Interviewer: The target is an Activator of Hsp90 ATPase homologue 1/2-like C-terminal domain-containing protein from Leptospiraceae: METRSIVKEFQFDYPLMRVWNAVTVNEELIHWLADKVTGRPKEGANFAWTWRLGMEGDLTTNGIYKKIIPFKELILLWQDHPAGEIELKLEFHSLGEDSSKLVVTNSGYPVGDKYDVWIEAASEGWEEEGKHLREYLKKS

The starting design is a 67-residue minibinder: SSAGGHLMQRLYWLLTVVVEENKELSDKELAELAAYYIKKLDEAVEAGWTDEEVIELFDELLREIRS

Predicted complex (target, then binder):
């Protein structure tokens, strides 16, 4: 089955280590990414991200930390994504003492009309999450 | 976190529920139905609805899909 990917790049006026911690430390993740985060960032470990979205309940997404290369790369694989085997790759690059870049690759979305709405929502969503991360870094 | 800051997650939830509740539909029919519900939420956010109004709409849409 042919699949599609989304690639987003975010540059930050912060050291790579600061961005890495914001993405890998659960106590930081709960301030910008999700309302509840469980699962330690360790290769093969399960994670769950939970959002409180309204009176009808919470959204929880579940996955596995597929790969972790400290200060360079994370790969997450969702176990229950309705669109299939959906993967998130985060690549971290230093651009200087106080500058860094995060490259987000969200992949596995099958080609086809049914999946167009998924990939469109994901494209807008990761752009939004990049803004949330930038905002969090400014106030922390 | 604010209600407006979780639009992607609400869209994903709506889409998931649409698919779960309409398994008999074709892929094209599911895409059209999903787009219909997603558009309602997008339009409310674009129109500047308050976070509470967006949350109430989201809850109403979920109940409608499940009914």
């Amino acid at each position: 089955m042919e699949t599609r990917s989304i690639v987003k790049e975010f540059q930050f006026d912060y050291p790579l280590m600061r961005v890495w911690n914001a993405v890998t430390v659960n106590e930081e993740l709960i301030h910008w990414l999700a309302d509840k985060v469980t699962g330690r960032p360790k290769e093969g470990a399960n994670f769950a991200w939970t959002w409180r979205l309204g009176m009808e309940g919470d959204l929880t997404t579940n996955g596995i930390y597929k790969k972790i290369i400290p200060f360079k790369e994370l790969i997450l694989l969702w176990q229950d994504h309705p669109a299939g085997e959906i993967e998130l790759k985060l690549e971290f690059h230093s651009l200087g003492e106080d500058s860094s870049k995060l490259v987000v690759t969200n992949s596995g979305y099958p080609v086809g009309d049914k999946y167009d709405v998924w990939i469109e929502a994901a494209s807008e969503g990761w752009e939004e999450e990049g803004k949330h991360l930038r905002e969090y870094l400014k106030k922390s | 976190s604010s209600a407006g800051g979780h639009l992607m997650q609400r869209l994903y939830w709506l889409l998931t529920v649409v698919v779960e509740e309409n398994k008999e539909l074709s892929d094209k029919e599911l895409a059209e139905l999903a787009a219909y519900y997603i558009k309602k939420l997008d339009e409310a956010v674009e129109a500047g609805w308050t976070d509470e109004e967006v949350i109430e709409l989201f809850d109403e849409l979920l109940r409608e899909i499940r009914s």

Where do they meet?

Designer: Binder helix 1 lies across target strand residues W51, L53 and L59 and a helical stretch that includes V117, W118 and E129. Helix 3 meets the target loop at M55 and E56, and helix 2 touches target K114. All structures and binding changes here are computed predictions, not laboratory measurements.

Interviewer: Binder Y12, in helix 1, rests against target H81 and W118. What does Y12V do to binding?

Designer: Predicted binding is essentially unchanged, so the starting design remains our baseline. Valine keeps target W118 and touches P82 in place of H81, which may be enough to offset losing the ring.

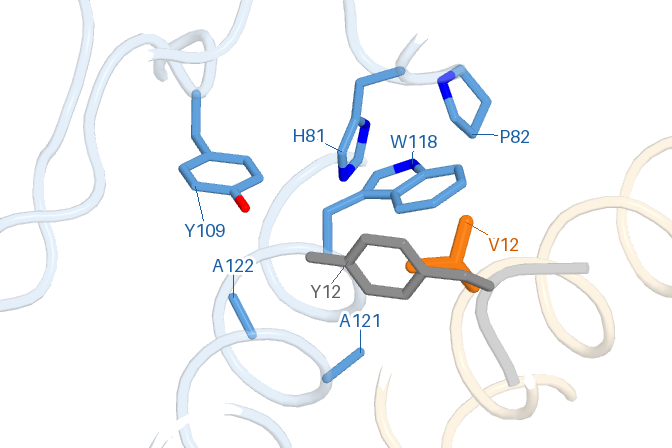
Y12V near target H81, P82 and W118, with the old side chain gray, the new one orange and target residues blue. Here and below, any dashes link polar atoms that lie close in one sampled model; some don't hold up in repeat predictions, and the text doesn't count them.

Interviewer: Binder D59, in helix 3, touches target G54 and M55, hydrogen-bonds to the M55 backbone and sits near the similarly charged E56. If I order D59L, should I expect better or worse binding?

Designer: Worse; predicted binding drops. No reliable pose emerges, so there are no new contacts to explain why. We keep aspartate.

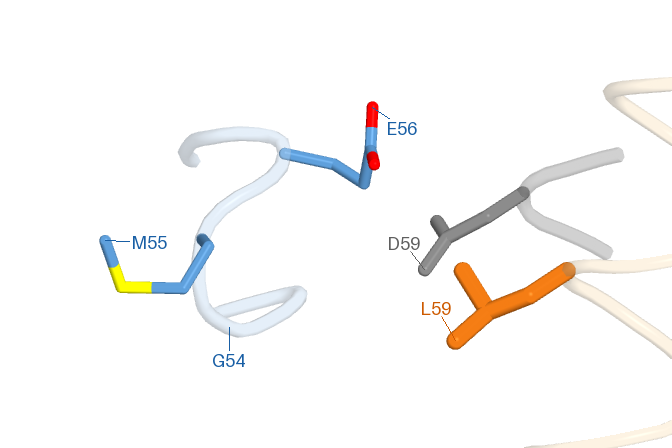
D59L beside target G54, M55 and E56.

Interviewer: Binder L11, in helix 1, contacts target A121. Does L11R give better affinity than the baseline?

Designer: Yes, far better predicted affinity, and it becomes the baseline. Arginine forms salt bridges with target E124 and E128. Its long, positively charged side chain probably suits an acidic patch that leucine cannot pair with.

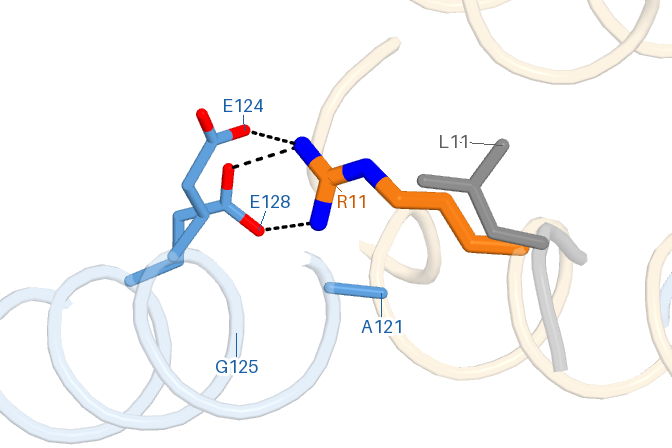
L11R beside target A121, E124 and E128.

Interviewer: Binder I38, in helix 2, only grazes target V117. How does I38H affect affinity?

Designer: Computed affinity decreases, so isoleucine stays. Histidine makes no consistent target contact, and binder R11 loses its bridge to target E128. The more polar ring may disturb how the neighboring helices sit.

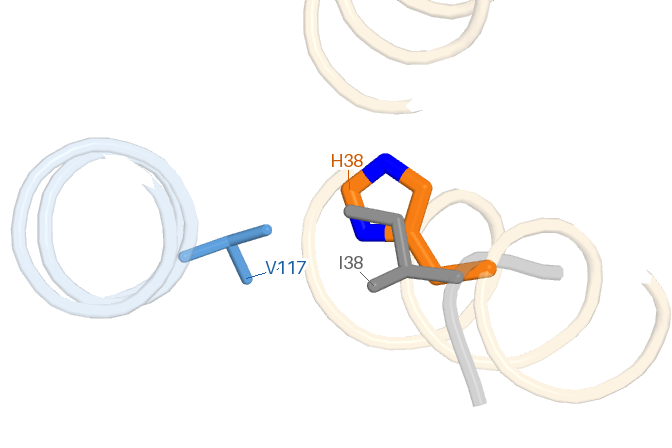
I38H beside target V117.

Interviewer: Binder A35, also in helix 2, has no stable contact with the target. Does A35R impair binding?

Designer: No, it improves predicted binding and joins L11R in the baseline. Arginine lies against target V117 and forms a salt bridge with E120, apparently spanning a gap that alanine is too short to cross.

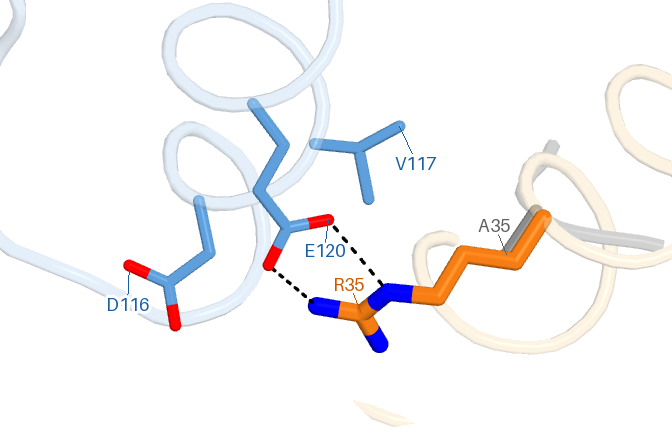
A35R near target D116, V117 and E120.

Interviewer: Binder W13, in helix 1, covers target L53 and the stretch from E56 to L59. Does W13T strengthen the binder's hold?

Designer: No, modelled binding stays roughly where it is, and we keep tryptophan. Threonine just brushes target L53 and L59. Binder D59 and R63 gain contacts with target E56, so helix 3 may make up for the lost packing.

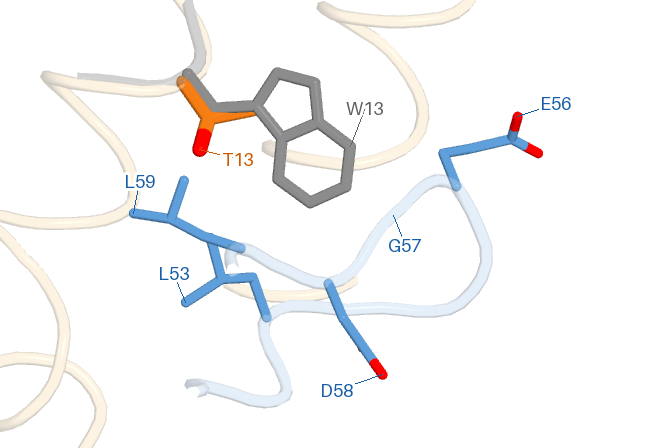
W13T near target L53, E56 and L59.

Interviewer: Binder R66, in helix 3, forms a salt bridge with target E56. What consequence does R66Y have?

Designer: Predicted binding becomes weaker, so arginine stays. Tyrosine finds no lasting partner on the target. Losing the positive charge beside this acidic loop is a plausible cause, even though binder R10 picks up a bridge to target E56.

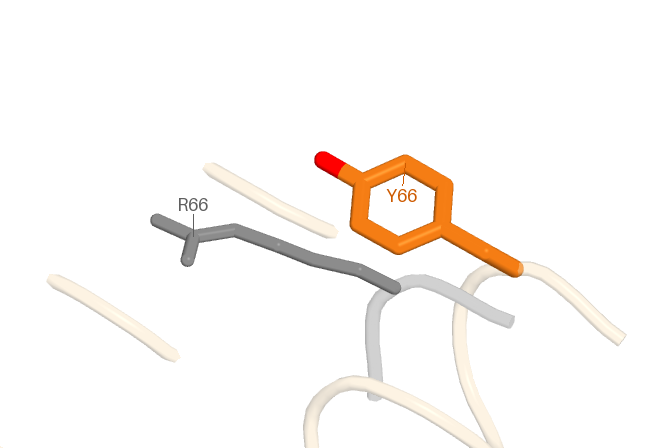
R66Y, with the old binder laid onto the new pose and no target residue close enough to draw.

Interviewer: In the current baseline, binder R11 touches target A121 and pairs with E128. Would an R11M variant bind better or worse?

Designer: Worse, by the prediction, and we keep arginine. Methionine retains target A121 but cannot form the salt bridge, and binder Q9 loses its hydrogen bond to target E129. With leucine and methionine both behind arginine, charge seems to matter more here than hydrophobic contact.

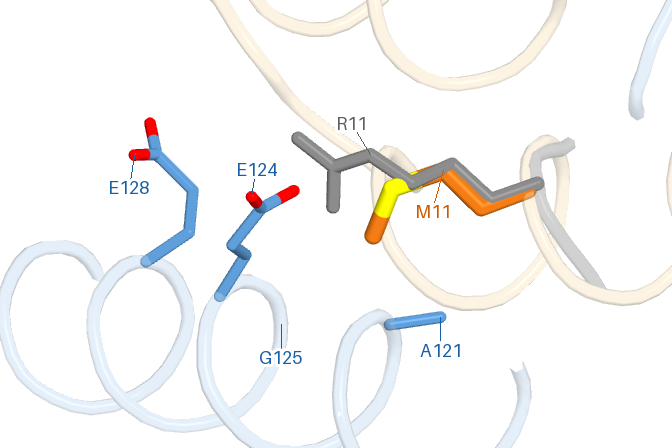
R11M beside target A121, E124 and E128.

Interviewer: Binder L15, in helix 1, sits against target V117 and W118. Does L15I improve on the baseline's affinity?

Designer: Yes, predicted affinity is better, making the baseline L11R/L15I/A35R. Isoleucine touches the same residues, while binder Y12 gains target T61 and binder K28 gains target D113. Branching closer to the backbone may seat the helix more snugly on this hydrophobic patch.

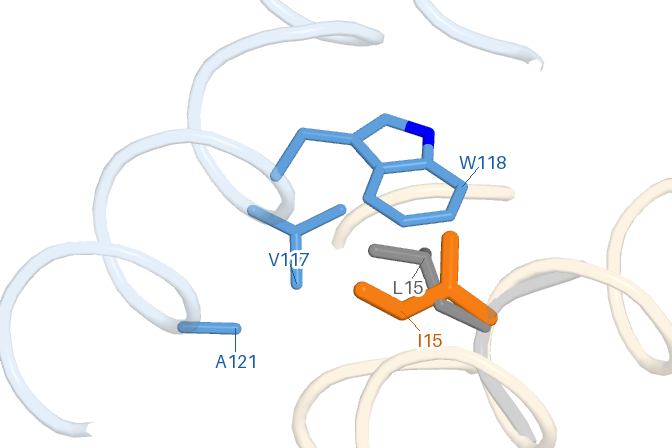
L15I near target V117, W118 and A121.

Interviewer: Binder D59 still touches target G54 and M55 and bonds to the M55 backbone. What is the effect of D59S on affinity?

Designer: The prediction shows no discernible effect, so aspartate stays. Serine only skims target G54, but binder W13, F58 and L62 gain contact with target M55. The hydrogen bond seems dispensable, so its loss alone is unlikely to explain the D59L trial.

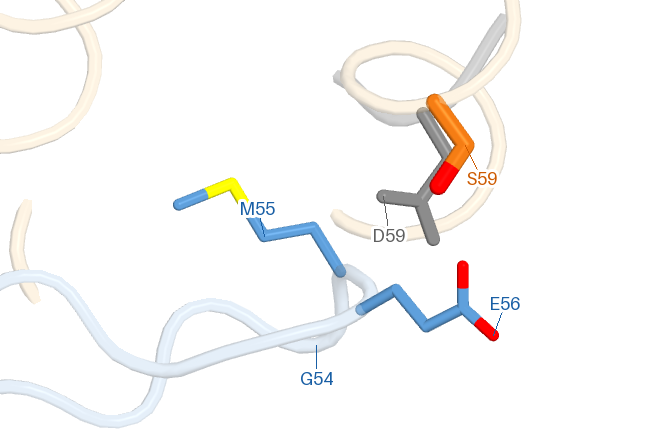
D59S beside target G54, M55 and E56.

Interviewer: Binder G5, early in helix 1, lightly touches target E129 and H132. Does G5H impair binding?

Designer: No, modelled binding is left intact, and the baseline stands. Histidine settles on no target residue, which suggests that this position lies at the fringe of the interface.

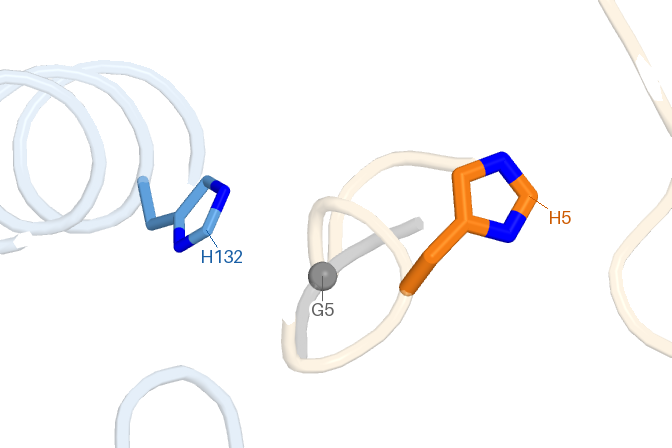
G5H near target H132.

Interviewer: Binder Y12 now contacts target L59, T61, H81, P82 and W118. Does Y12L strengthen the hold?

Designer: No, predicted binding gets weaker, so tyrosine stays. Leucine keeps only target W118. Valine, tolerated on the starting design, also reaches target P82, so contact with that loop may matter more than an aromatic ring. The two trials have different baselines, though, which limits the comparison.

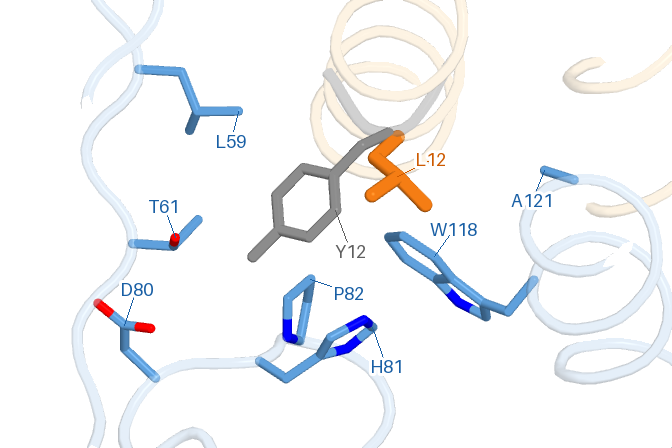
Y12L among target L59, T61, H81, P82 and W118.

Interviewer: Back to binder G5 and its faint contact with target E129 and H132. What does G5F do to binding?

Designer: Computed binding is about unchanged, and we keep glycine. Phenylalanine merely grazes target H132. Binder A3 gains contacts with target I30, W32 and A34 while binder H6 loses its hydrogen bond to target D35, perhaps an even trade.

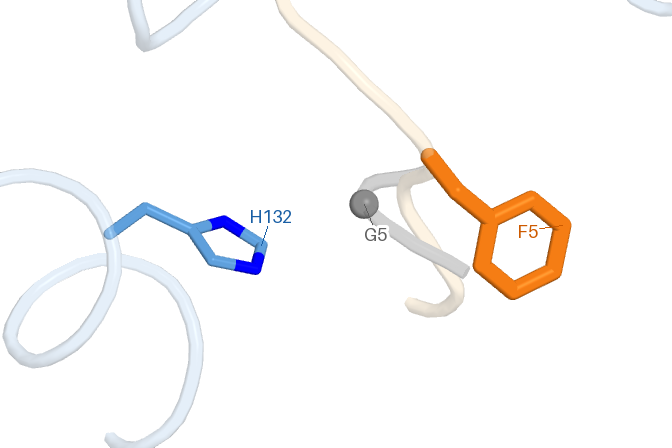
G5F near target H132.

Interviewer: In the baseline, binder A3 sits at the start of helix 1 without a regular target partner. If I order A3S, does it bind better or worse?

Designer: Neither, it is expected to bind about the same, so alanine stays. Serine has no regular partner either, which probably leaves its hydroxyl with little to contribute.

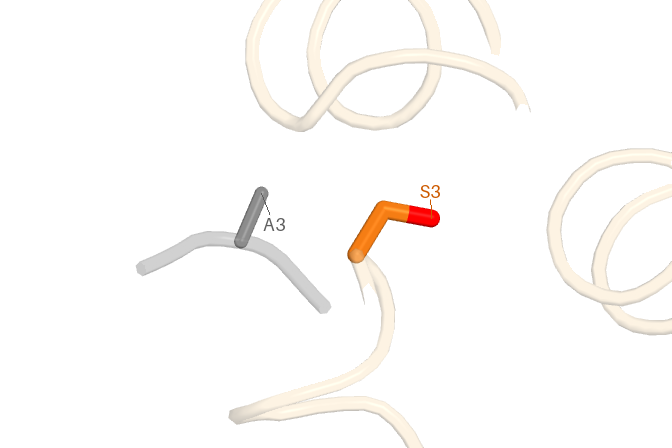
A3S, with the old binder laid onto the new pose and no target residue close enough to draw.

Interviewer: Binder Q9, in helix 1, lies against target W51, L53 and L59 and hydrogen-bonds to E129. Does Q9A give better affinity?

Designer: No, predicted affinity is about equal, and glutamine stays. Alanine still touches target W51 and L53. New contacts from binder L7 to target E128 and binder M8 to target E129 may offset the missing hydrogen bond.

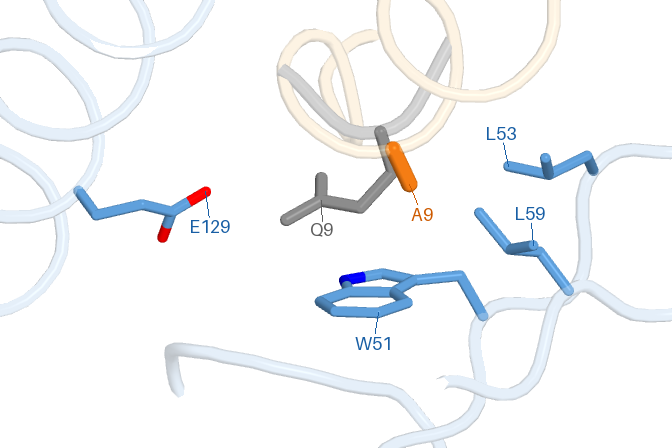
Q9A among target W51, L53, L59 and E129.

Interviewer: Binder H6, in helix 1, hydrogen-bonds to target D35 and also touches W51 and L53. How do you evaluate H6F?

Designer: It has no discernible effect on modelled affinity, so we keep histidine. Phenylalanine gives up those contacts and only brushes target E129. The backbones of binder G4 and G5 gain hydrogen bonds to target W51 and E129, respectively, suggesting that this end of the helix can adjust.

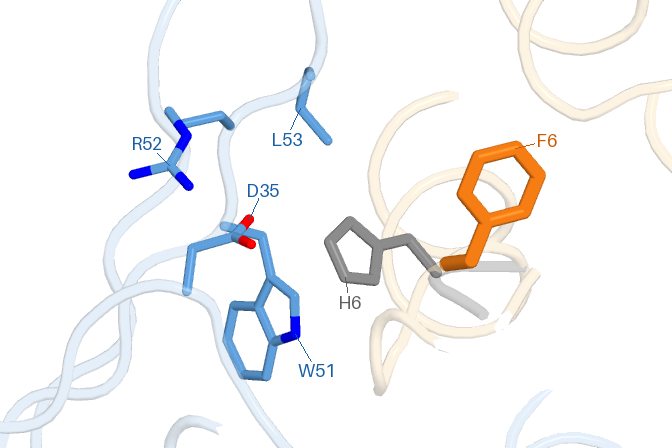
H6F near target D35, W51 and L53.

Interviewer: Binder R10, in helix 1, leans on target L53 and hydrogen-bonds to its backbone. Does R10Q impair binding?

Designer: No, predicted binding is preserved, and the baseline is unchanged. Glutamine makes the same contacts. Both side chains can donate a hydrogen bond, so the positive charge appears unnecessary here.

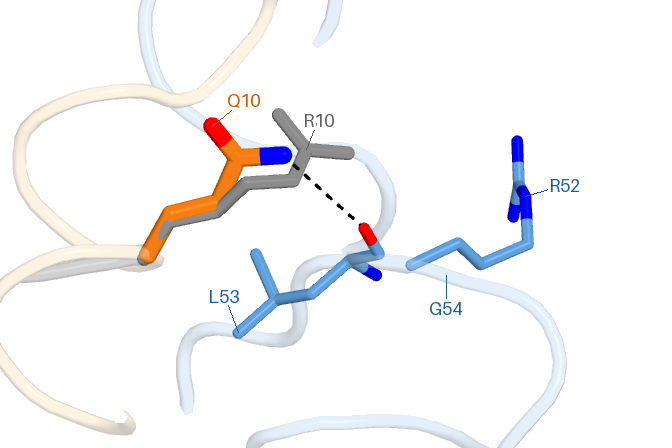
R10Q beside target R52, L53 and G54.

Interviewer: Binder I15 rests on target V117 and W118. Does I15V tighten the binder's grip?

Designer: No, computed binding weakens, so isoleucine stays. Valine touches both residues, but binder Y12 loses target T61. Valine has isoleucine's branching with less bulk, and leucine has its bulk with different branching, so both size and shape probably count.

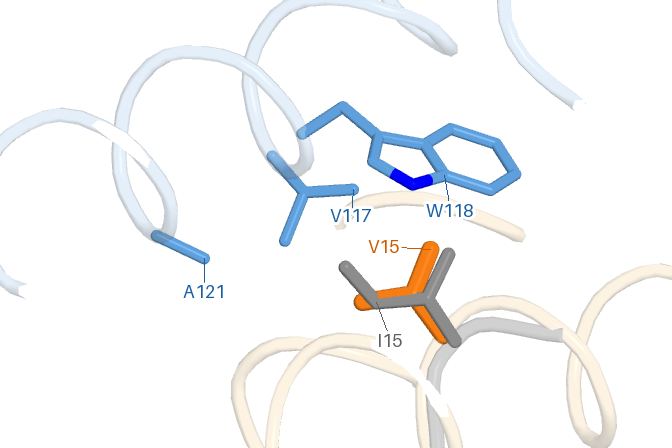
I15V near target V117, W118 and A121.

Interviewer: Binder R35 contacts target V117 and pairs with E120. What consequence does R35S have for binding?

Designer: Essentially none in the prediction, and we keep arginine. Serine loses the salt bridge and hardly reaches target V117. That casts doubt on the bridge as the reason for the A35R gain, and the contacts do not explain why serine does as well.

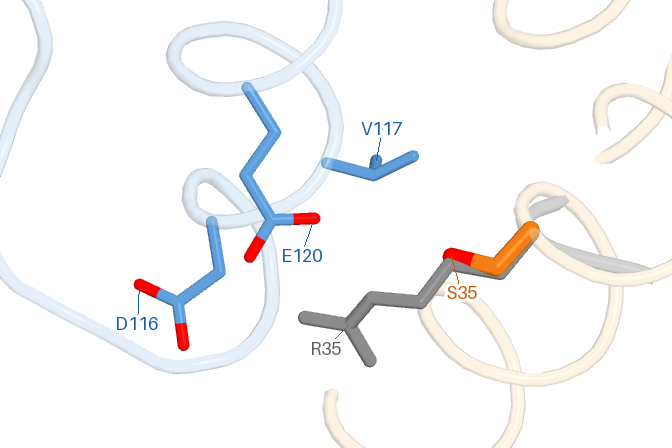
R35S near target D116, V117 and E120.

Interviewer: Which design ranks best overall?

Designer: The one with the substitutions L11R/L15I/A35R, which has a confidently modelled interface and is predicted to bind far better than the start: SSAGGHLMQRRYWLITVVVEENKELSDKELAELARYYIKKLDEAVEAGWTDEEVIELFDELLREIRS

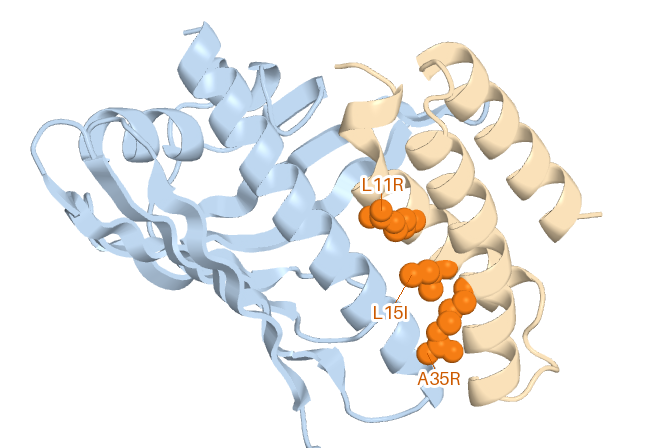
The final complex, with the target pale blue, the binder pale orange and the side chains that differ from the start as orange spheres.

Interviewer: What does this target want from a binder?

Designer: The predictions favor an interface carried by binder helix 1. Arginine at 11, facing target E124 and E128, gives the largest gain. Isoleucine at 15 suits target V117 and W118, and tyrosine at 12 reaches from target W118 to the loop at H81 and P82. On helix 3, they favor keeping arginine at 66 opposite target E56. On helix 2, arginine at 35 ranks above alanine, although serine serves about as well.

They disfavor leucine or methionine at binder position 11, leucine or valine at 15, leucine at 12 or 59, histidine at 38 and tyrosine at 66. Binder positions 3, 5, 6, 9, 10 and 13 tolerate the substitutions tried, taken one at a time, so even a residue with extensive modelled contacts can be replaceable.